Changes to a minibinder against a UspA domain protein

The target is a UspA domain protein from Actinomycetes.

Target sequence: MAAKRIVVGVDGSEESKRALRWAARQAQLVGAELELITAWDIPVTFGVPVYADDVDLADAARQVLQETVAEVLGERPAVPVRPTVVQGQPARALVEASKDAELLVVGSRGRGGIVGALLGSTSDYCIRHAKCPIVVLHGDRDA

Starting binder, 79 residues: HIDNYDEQILIKREGNIDIGAYLIGKDLIIIAYDIKTKKEMPLEKVTEEKLRVKKIIYYVNNFEKYAKIFLEYLKELEQ

All the structures and binding outcomes here come from computation, and none has been measured.

The first mutant is Y33S. Tyr33, on the binder's third strand, rests against Val115 and Gly116 in a target loop. In the prediction, the mutant comes out far behind the starting design, and it has no reliable bound pose. Serine keeps a hydroxyl but gives up the ring, so the likely loss is the broad, flat surface that covered this loop. The starting design remains the incumbent, meaning the best design so far and the one the next change is made on.

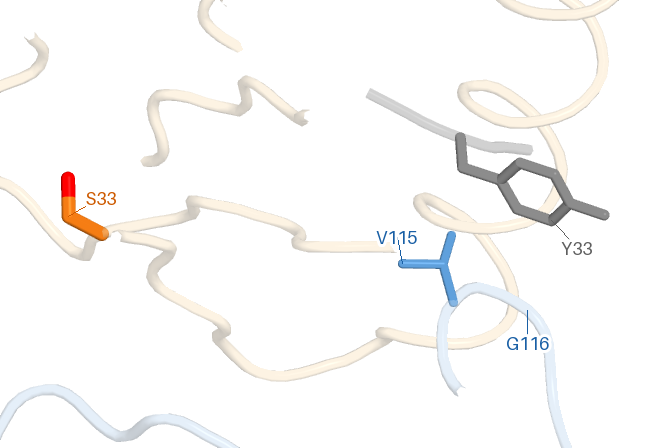
Y33S beside target Val115 and Gly116, with the old side chain in gray, the new one in orange and the target's residues in blue. The close-ups each come from a single predicted structure, whose polar contacts are dashed; some don't hold up in repeat predictions, and the text doesn't count them.

Next is R13E, on the binder's first strand, where Arg13 hydrogen bonds to the backbone of target Ala117. The prediction puts it far behind the incumbent and cannot place it on the target with confidence. Arginine can donate a hydrogen bond to a backbone carbonyl, whereas glutamate is shorter, negatively charged and normally only an acceptor, which probably accounts for the drop.

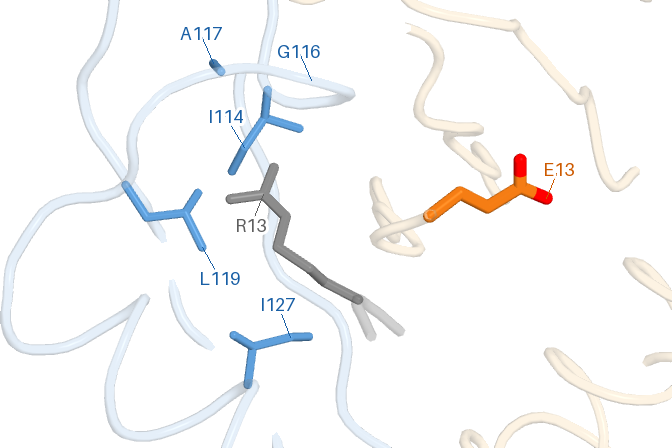
R13E with target Ile114, Gly116, Ala117, Leu119 and Ile127.

I11R changes another first-strand residue, Ile11, which only grazes target Ile127 and Ile134. This one comes out far behind in the prediction, with no settled binding mode. Light as those contacts are, the surroundings are hydrophobic, and a long charged side chain may be costly to fit there.

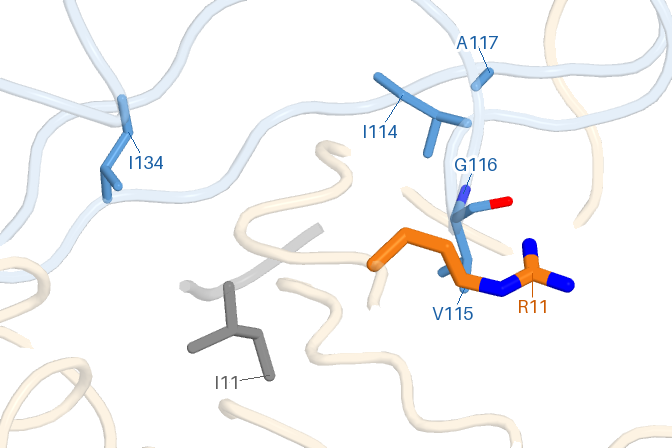
I11R with target Ile134 and the stretch from Ile114 to Ala117.

Y5D sits in a loop near the binder's N-terminus, where Tyr5 brushes target Gly112 and Gly113. It lands behind the incumbent in the prediction, and its position on the target is uncertain. An aromatic ring may suit exposed glycine backbone better than a small carboxylate, though such faint contacts are thin evidence.

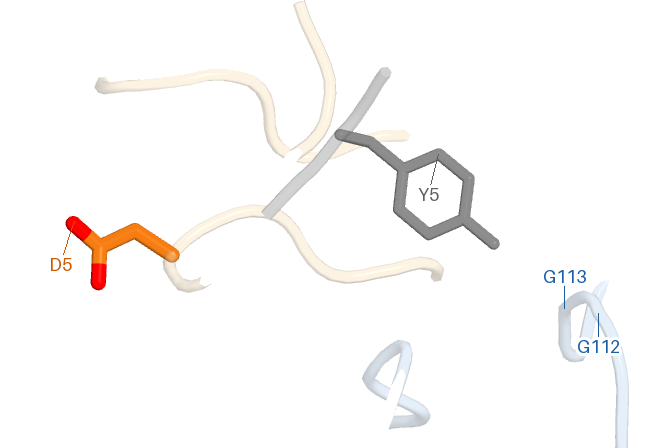
Y5D near target Gly112 and Gly113.

L23I swaps one isomer for another on the binder's second strand, where Leu23 only just reaches Trp22 on a target helix. The mutant comes out ahead in the prediction and becomes the incumbent. Ile23 now packs against the tryptophan, while binder Ile9 loses its contact with that ring and binder Glu7 comes away from target Leu137. Isoleucine branches at the beta carbon, which generally suits a strand, and its shape may also meet the ring better.

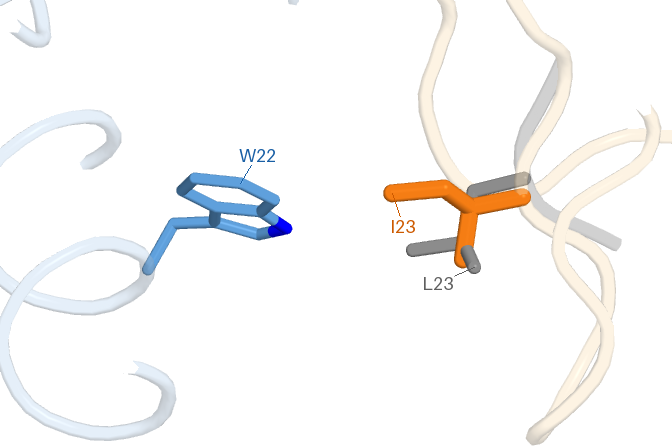
L23I next to target Trp22.

On that new background comes I11D, with binder Ile11 now in light contact with target Ile134 alone. The predicted result is far behind, and no dependable complex emerges. Since both charges have done badly here, the likely problem is the loss of hydrophobic character. Aspartate is also a poor strand former.

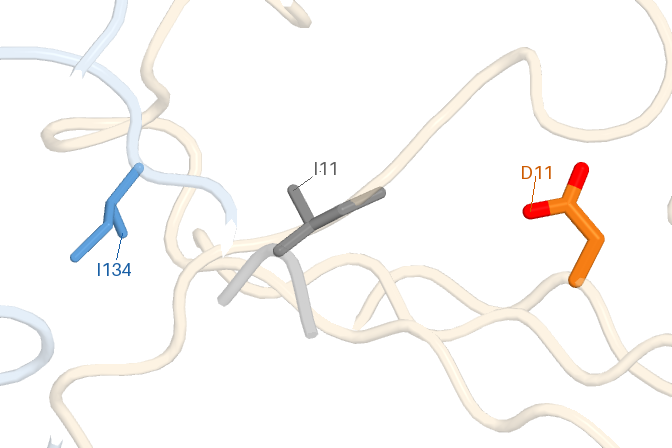
I11D near target Ile134.

Y5E returns to the binder's N-terminal loop, where Tyr5 in the incumbent makes a backbone hydrogen bond to target Arg141. The mutant falls far behind in the prediction, without a pose that can be trusted. Glutamate could make the same backbone bond and might even be expected to suit an arginine, so the contacts don't explain this. Both acids tried here lose ground, perhaps because the ring helps hold the loop in place.

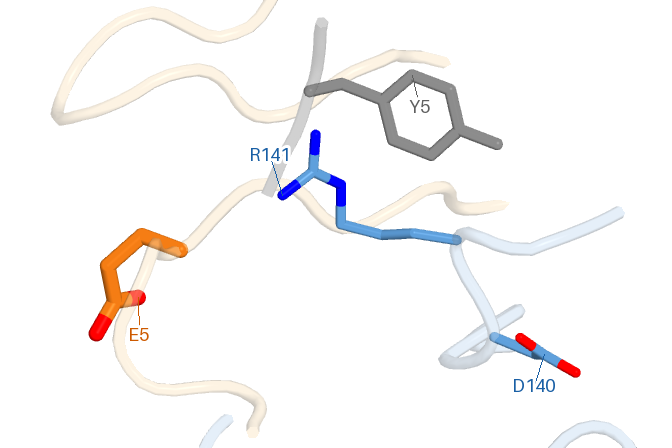
Y5E with target Asp140 and Arg141.

I11S+I23L replaces binder Ile11, which grazes target Ile134, and reverts Ile23, which sits against target Trp22. Together they come out far behind in the prediction, and the binder has no well-defined placement. The reversion undoes an earlier gain, and serine is another polar residue at position 11. Both could contribute, and this mutant cannot divide the blame.

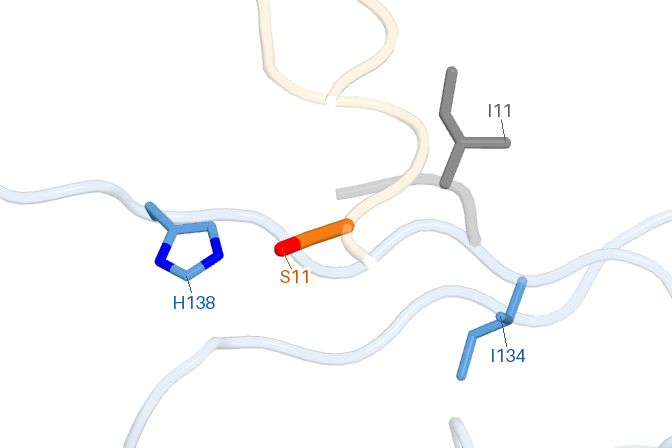
I11S, one of the paired changes, with target Ile134 and His138.

L10F alters a central residue of the binder's first strand. In the incumbent, Leu10 packs against target Ile127 and pairs backbone to backbone with target Val136. The prediction places the mutant behind. Phe10 keeps both interactions and adds side-chain contact with Val136, and elsewhere binder Arg52 meets target Gln26. Extra contact evidently does not guarantee a better design, and the rigid ring may fit less comfortably than leucine beside the paired strands.

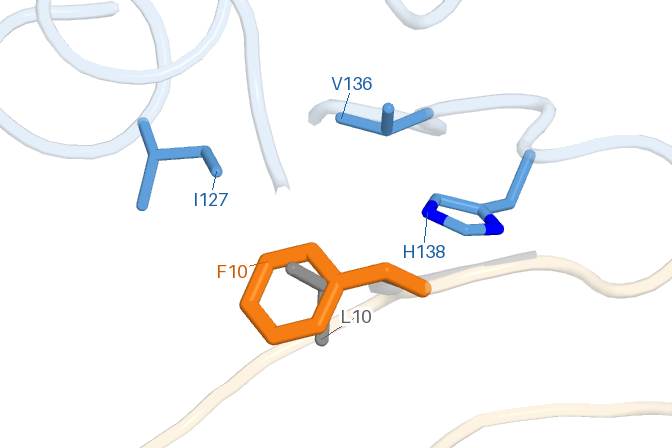
L10F among target Ile127, Val136 and His138.

I23K+I56W changes two binder residues that both lie against target Trp22. Ile23 reaches it from the second strand, and Ile56 from the binder's helix, where it also contacts target Val135. The pair finishes far behind in the prediction, with the bound arrangement unresolved. Lysine brings a charge to a hydrophobic patch and tryptophan may crowd it, but neither is tested alone.

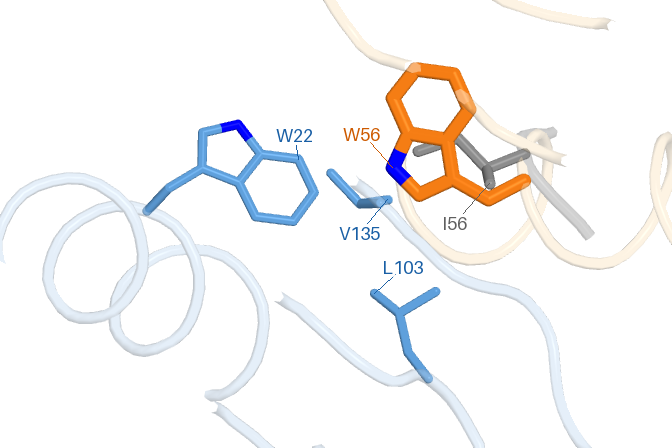
I56W, one of the paired changes, with target Trp22, Leu103 and Val135.

E49N is on the binder's helix, where Glu49 forms a salt bridge with target Arg25 and leans on target Leu29. It comes out far behind in the prediction and yields no convincing pose. Asparagine is neutral and one carbon shorter, so it cannot form the salt bridge and probably reaches the leucine less well. It is also less comfortable in a helix.

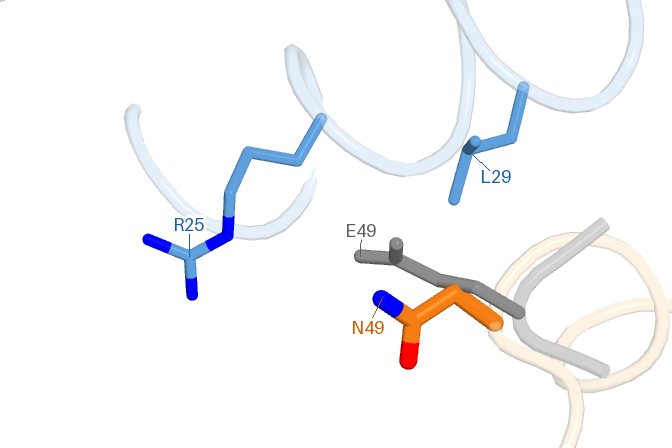
E49N facing target Arg25 and Leu29.

Q8E+I11L makes two changes on the binder's first strand. In the incumbent, Gln8 pairs through its backbone with target His138, and Ile11 grazes target Ile134. This mutant comes out ahead in the prediction and takes over as the incumbent, so both changes carry forward. Glu8 keeps the His138 pairing, lies along target Gly113, Ile114 and Val115, and hydrogen bonds to the backbone of Ile114 and Val115. Leu11 packs against target Val135.

A carboxylate is a good acceptor for backbone NH groups in a loop, and leucine keeps position 11 hydrophobic with a different reach. Either could explain the gain, and the mutant does not separate them. Gln8 made most of the same loop contacts in the starting design, so they are not unique to glutamate.

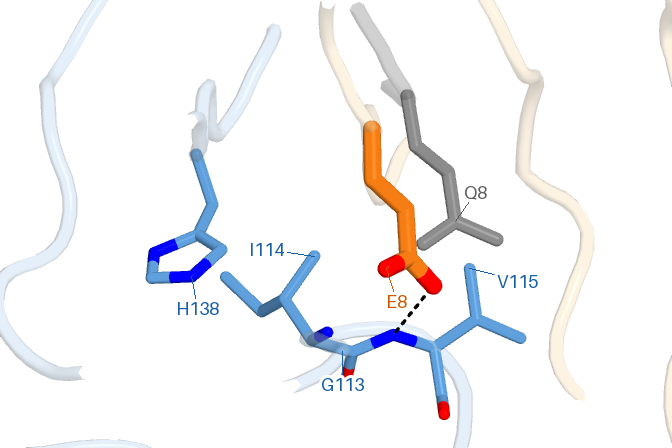
Q8E, one of the paired changes, with target Gly113, Ile114, Val115 and His138.

I31F is on the binder's third strand, where Ile31 makes only glancing contact with target Val115. The prediction has it ahead, and it becomes the incumbent. Phe31 packs against Val115, and binder Asp18 now does too, although binder Val53 loses contact with target Leu103. The larger ring probably closes a gap around the valine, complementing the binder's nearby Tyr33.

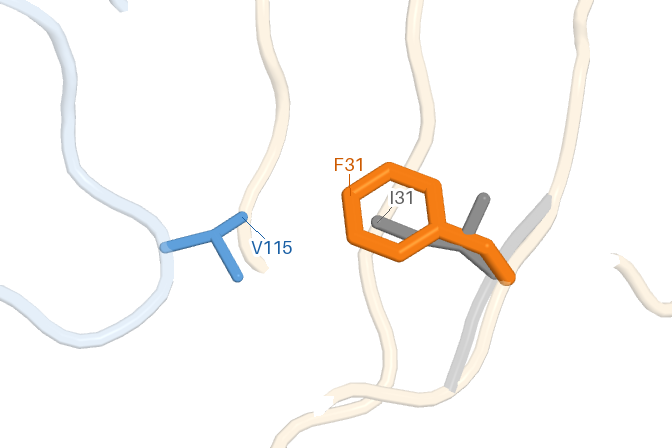
I31F beside target Val115.

E7D+R13M changes two charged residues on the binder's first strand. Glu7 forms a salt bridge with target Arg18 and is again resting on target Leu137, while Arg13 bonds to the backbone of target Ala117. The mutant comes out far behind in the prediction, and where it would sit is unclear. Aspartate keeps the charge but shortens the reach, and methionine has no side-chain hydrogen bond donor. The result agrees with R13E, but it cannot show what either change costs alone.

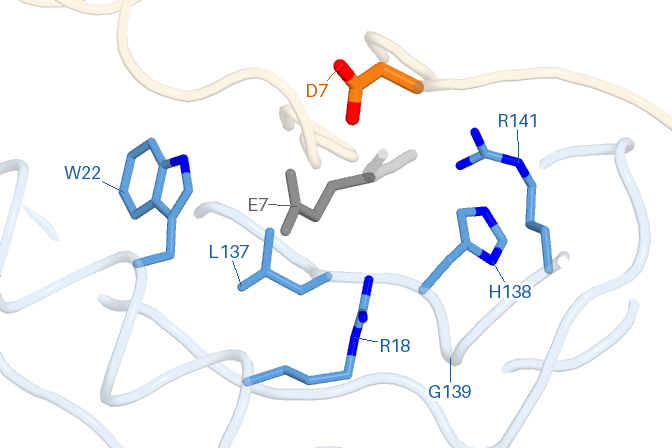
E7D, one of the paired changes, with target Arg18, Trp22, Leu137, His138, Gly139 and Arg141.

N61Y+I69E involves two positions on the binder's helix. Asn61 lightly touches target Pro133, and Ile69 has no consistent contact with the target. The pair trails the incumbent in the prediction. Tyr61 settles against Pro133, while Glu69 stays clear of the target. Aromatic rings often pack well on proline, so the visible contacts do not account for the decline.

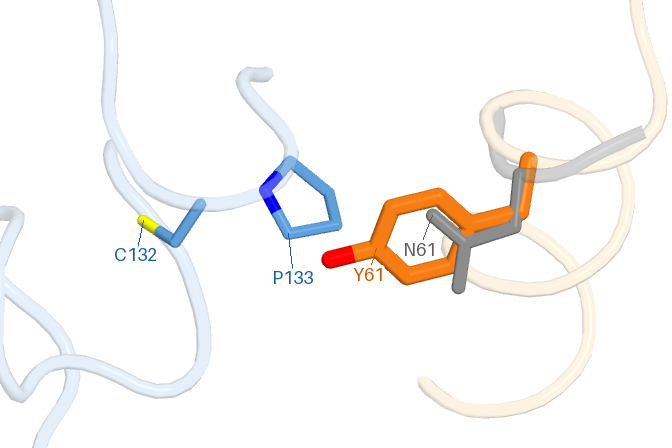
N61Y, from the pair with I69E, near target Cys132 and Pro133.

N61Y is then made alone on the incumbent, again replacing the binder asparagine that skims target Pro133. It comes out far behind in the prediction, this time with no credible pose. Tyrosine is therefore unfavorable here even without I69E. Why the pair fares less badly is not apparent from the contacts.

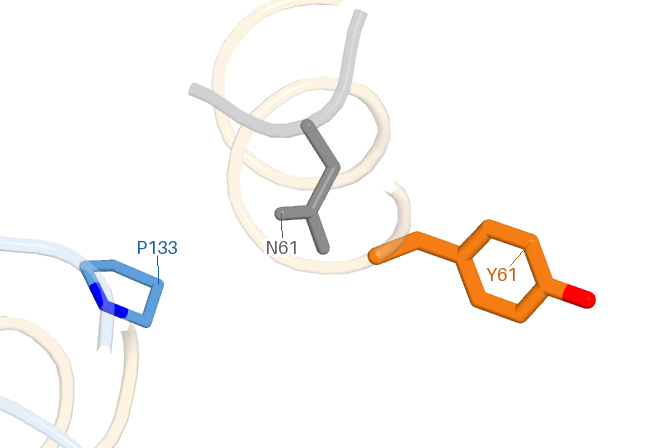
N61Y on its own, near target Pro133.

A32M+P42I changes Ala32 on the binder's third strand and Pro42 on its fourth, neither of which is in regular contact with the target. In the prediction it ends up behind. The new side chains do not engage the target either. Any effect is presumably through the binder's own fold, perhaps by shifting the neighboring Phe31 and Tyr33.

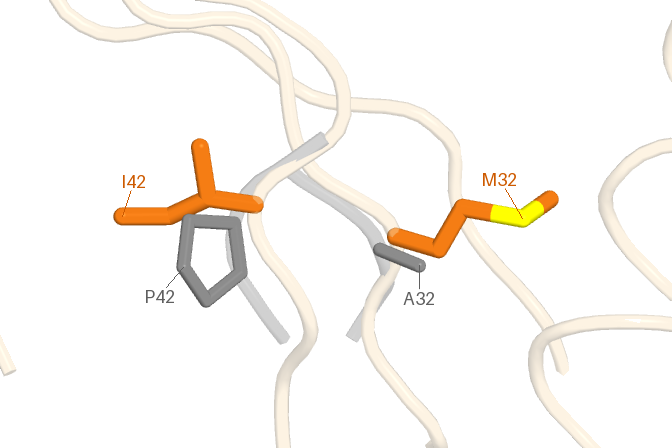
A32M and P42I, with no target residue close enough to be drawn.

L11A trims binder Leu11, which packs against target Val135. The mutant comes out far behind in the prediction. Ala11 only grazes target Ile134, and binder Val53 trades its contact with target Val30 for one with Leu103. Being nonpolar is apparently not enough at position 11, and the side chain also seems to need the bulk of leucine or isoleucine.

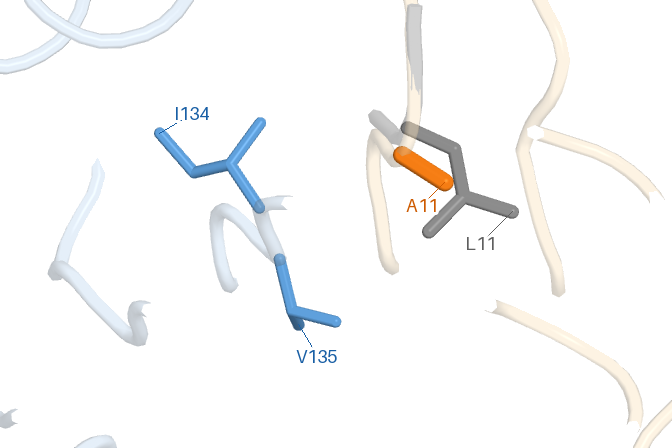
L11A with target Ile134 and Val135.

The best design overall is the incumbent left by I31F, which carries Q8E+I11L+L23I+I31F. It comes out far ahead of the starting design in the prediction, with a confidently modelled interface.

Final binder: HIDNYDEEILLKREGNIDIGAYIIGKDLIIFAYDIKTKKEMPLEKVTEEKLRVKKIIYYVNNFEKYAKIFLEYLKELEQ

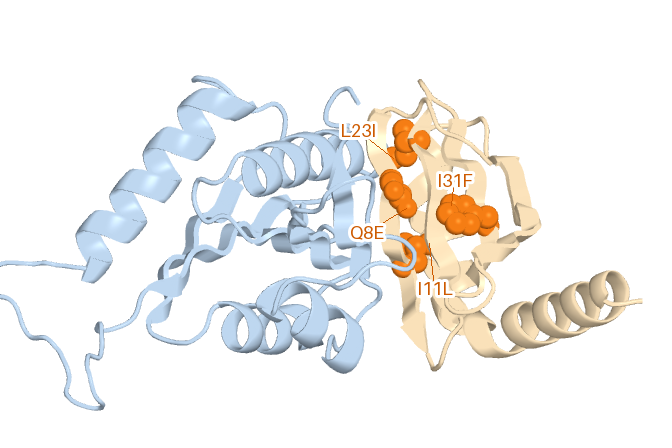
The whole final complex, with the target in pale blue, the binder in pale orange and the side chains that differ from the start as orange spheres.

For this target, the predictions favor a binder strand that pairs with target Val136 and His138 through binder positions 10 and 8. Along it, the best design has aliphatic side chains: Ile9 against target Trp22, Val135 and Leu137, Leu10 against Ile114, Leu119 and Ile127, and Leu11 against Val135. Trp22 also receives binder Ile23 and Ile56, and the binder's helix continues the hydrophobic surface with Val53 on target Gln26 and Val30, and Ile57 and Val60 on target Pro133.

At the target loop from Gly113 to Ala117, the predictions favor aromatic rings at binder positions 31 and 33 around Val115, along with hydrogen bonds to the loop's backbone from binder Glu8, Arg13 and Asp18. They also favor keeping binder Glu49 opposite target Arg25 and, on weaker evidence, Glu7 opposite target Arg18. On the binder, they argue against small or charged residues at position 11, acids at 5 and 13, a small polar residue at 33, and added aromatic bulk at 10 or 61.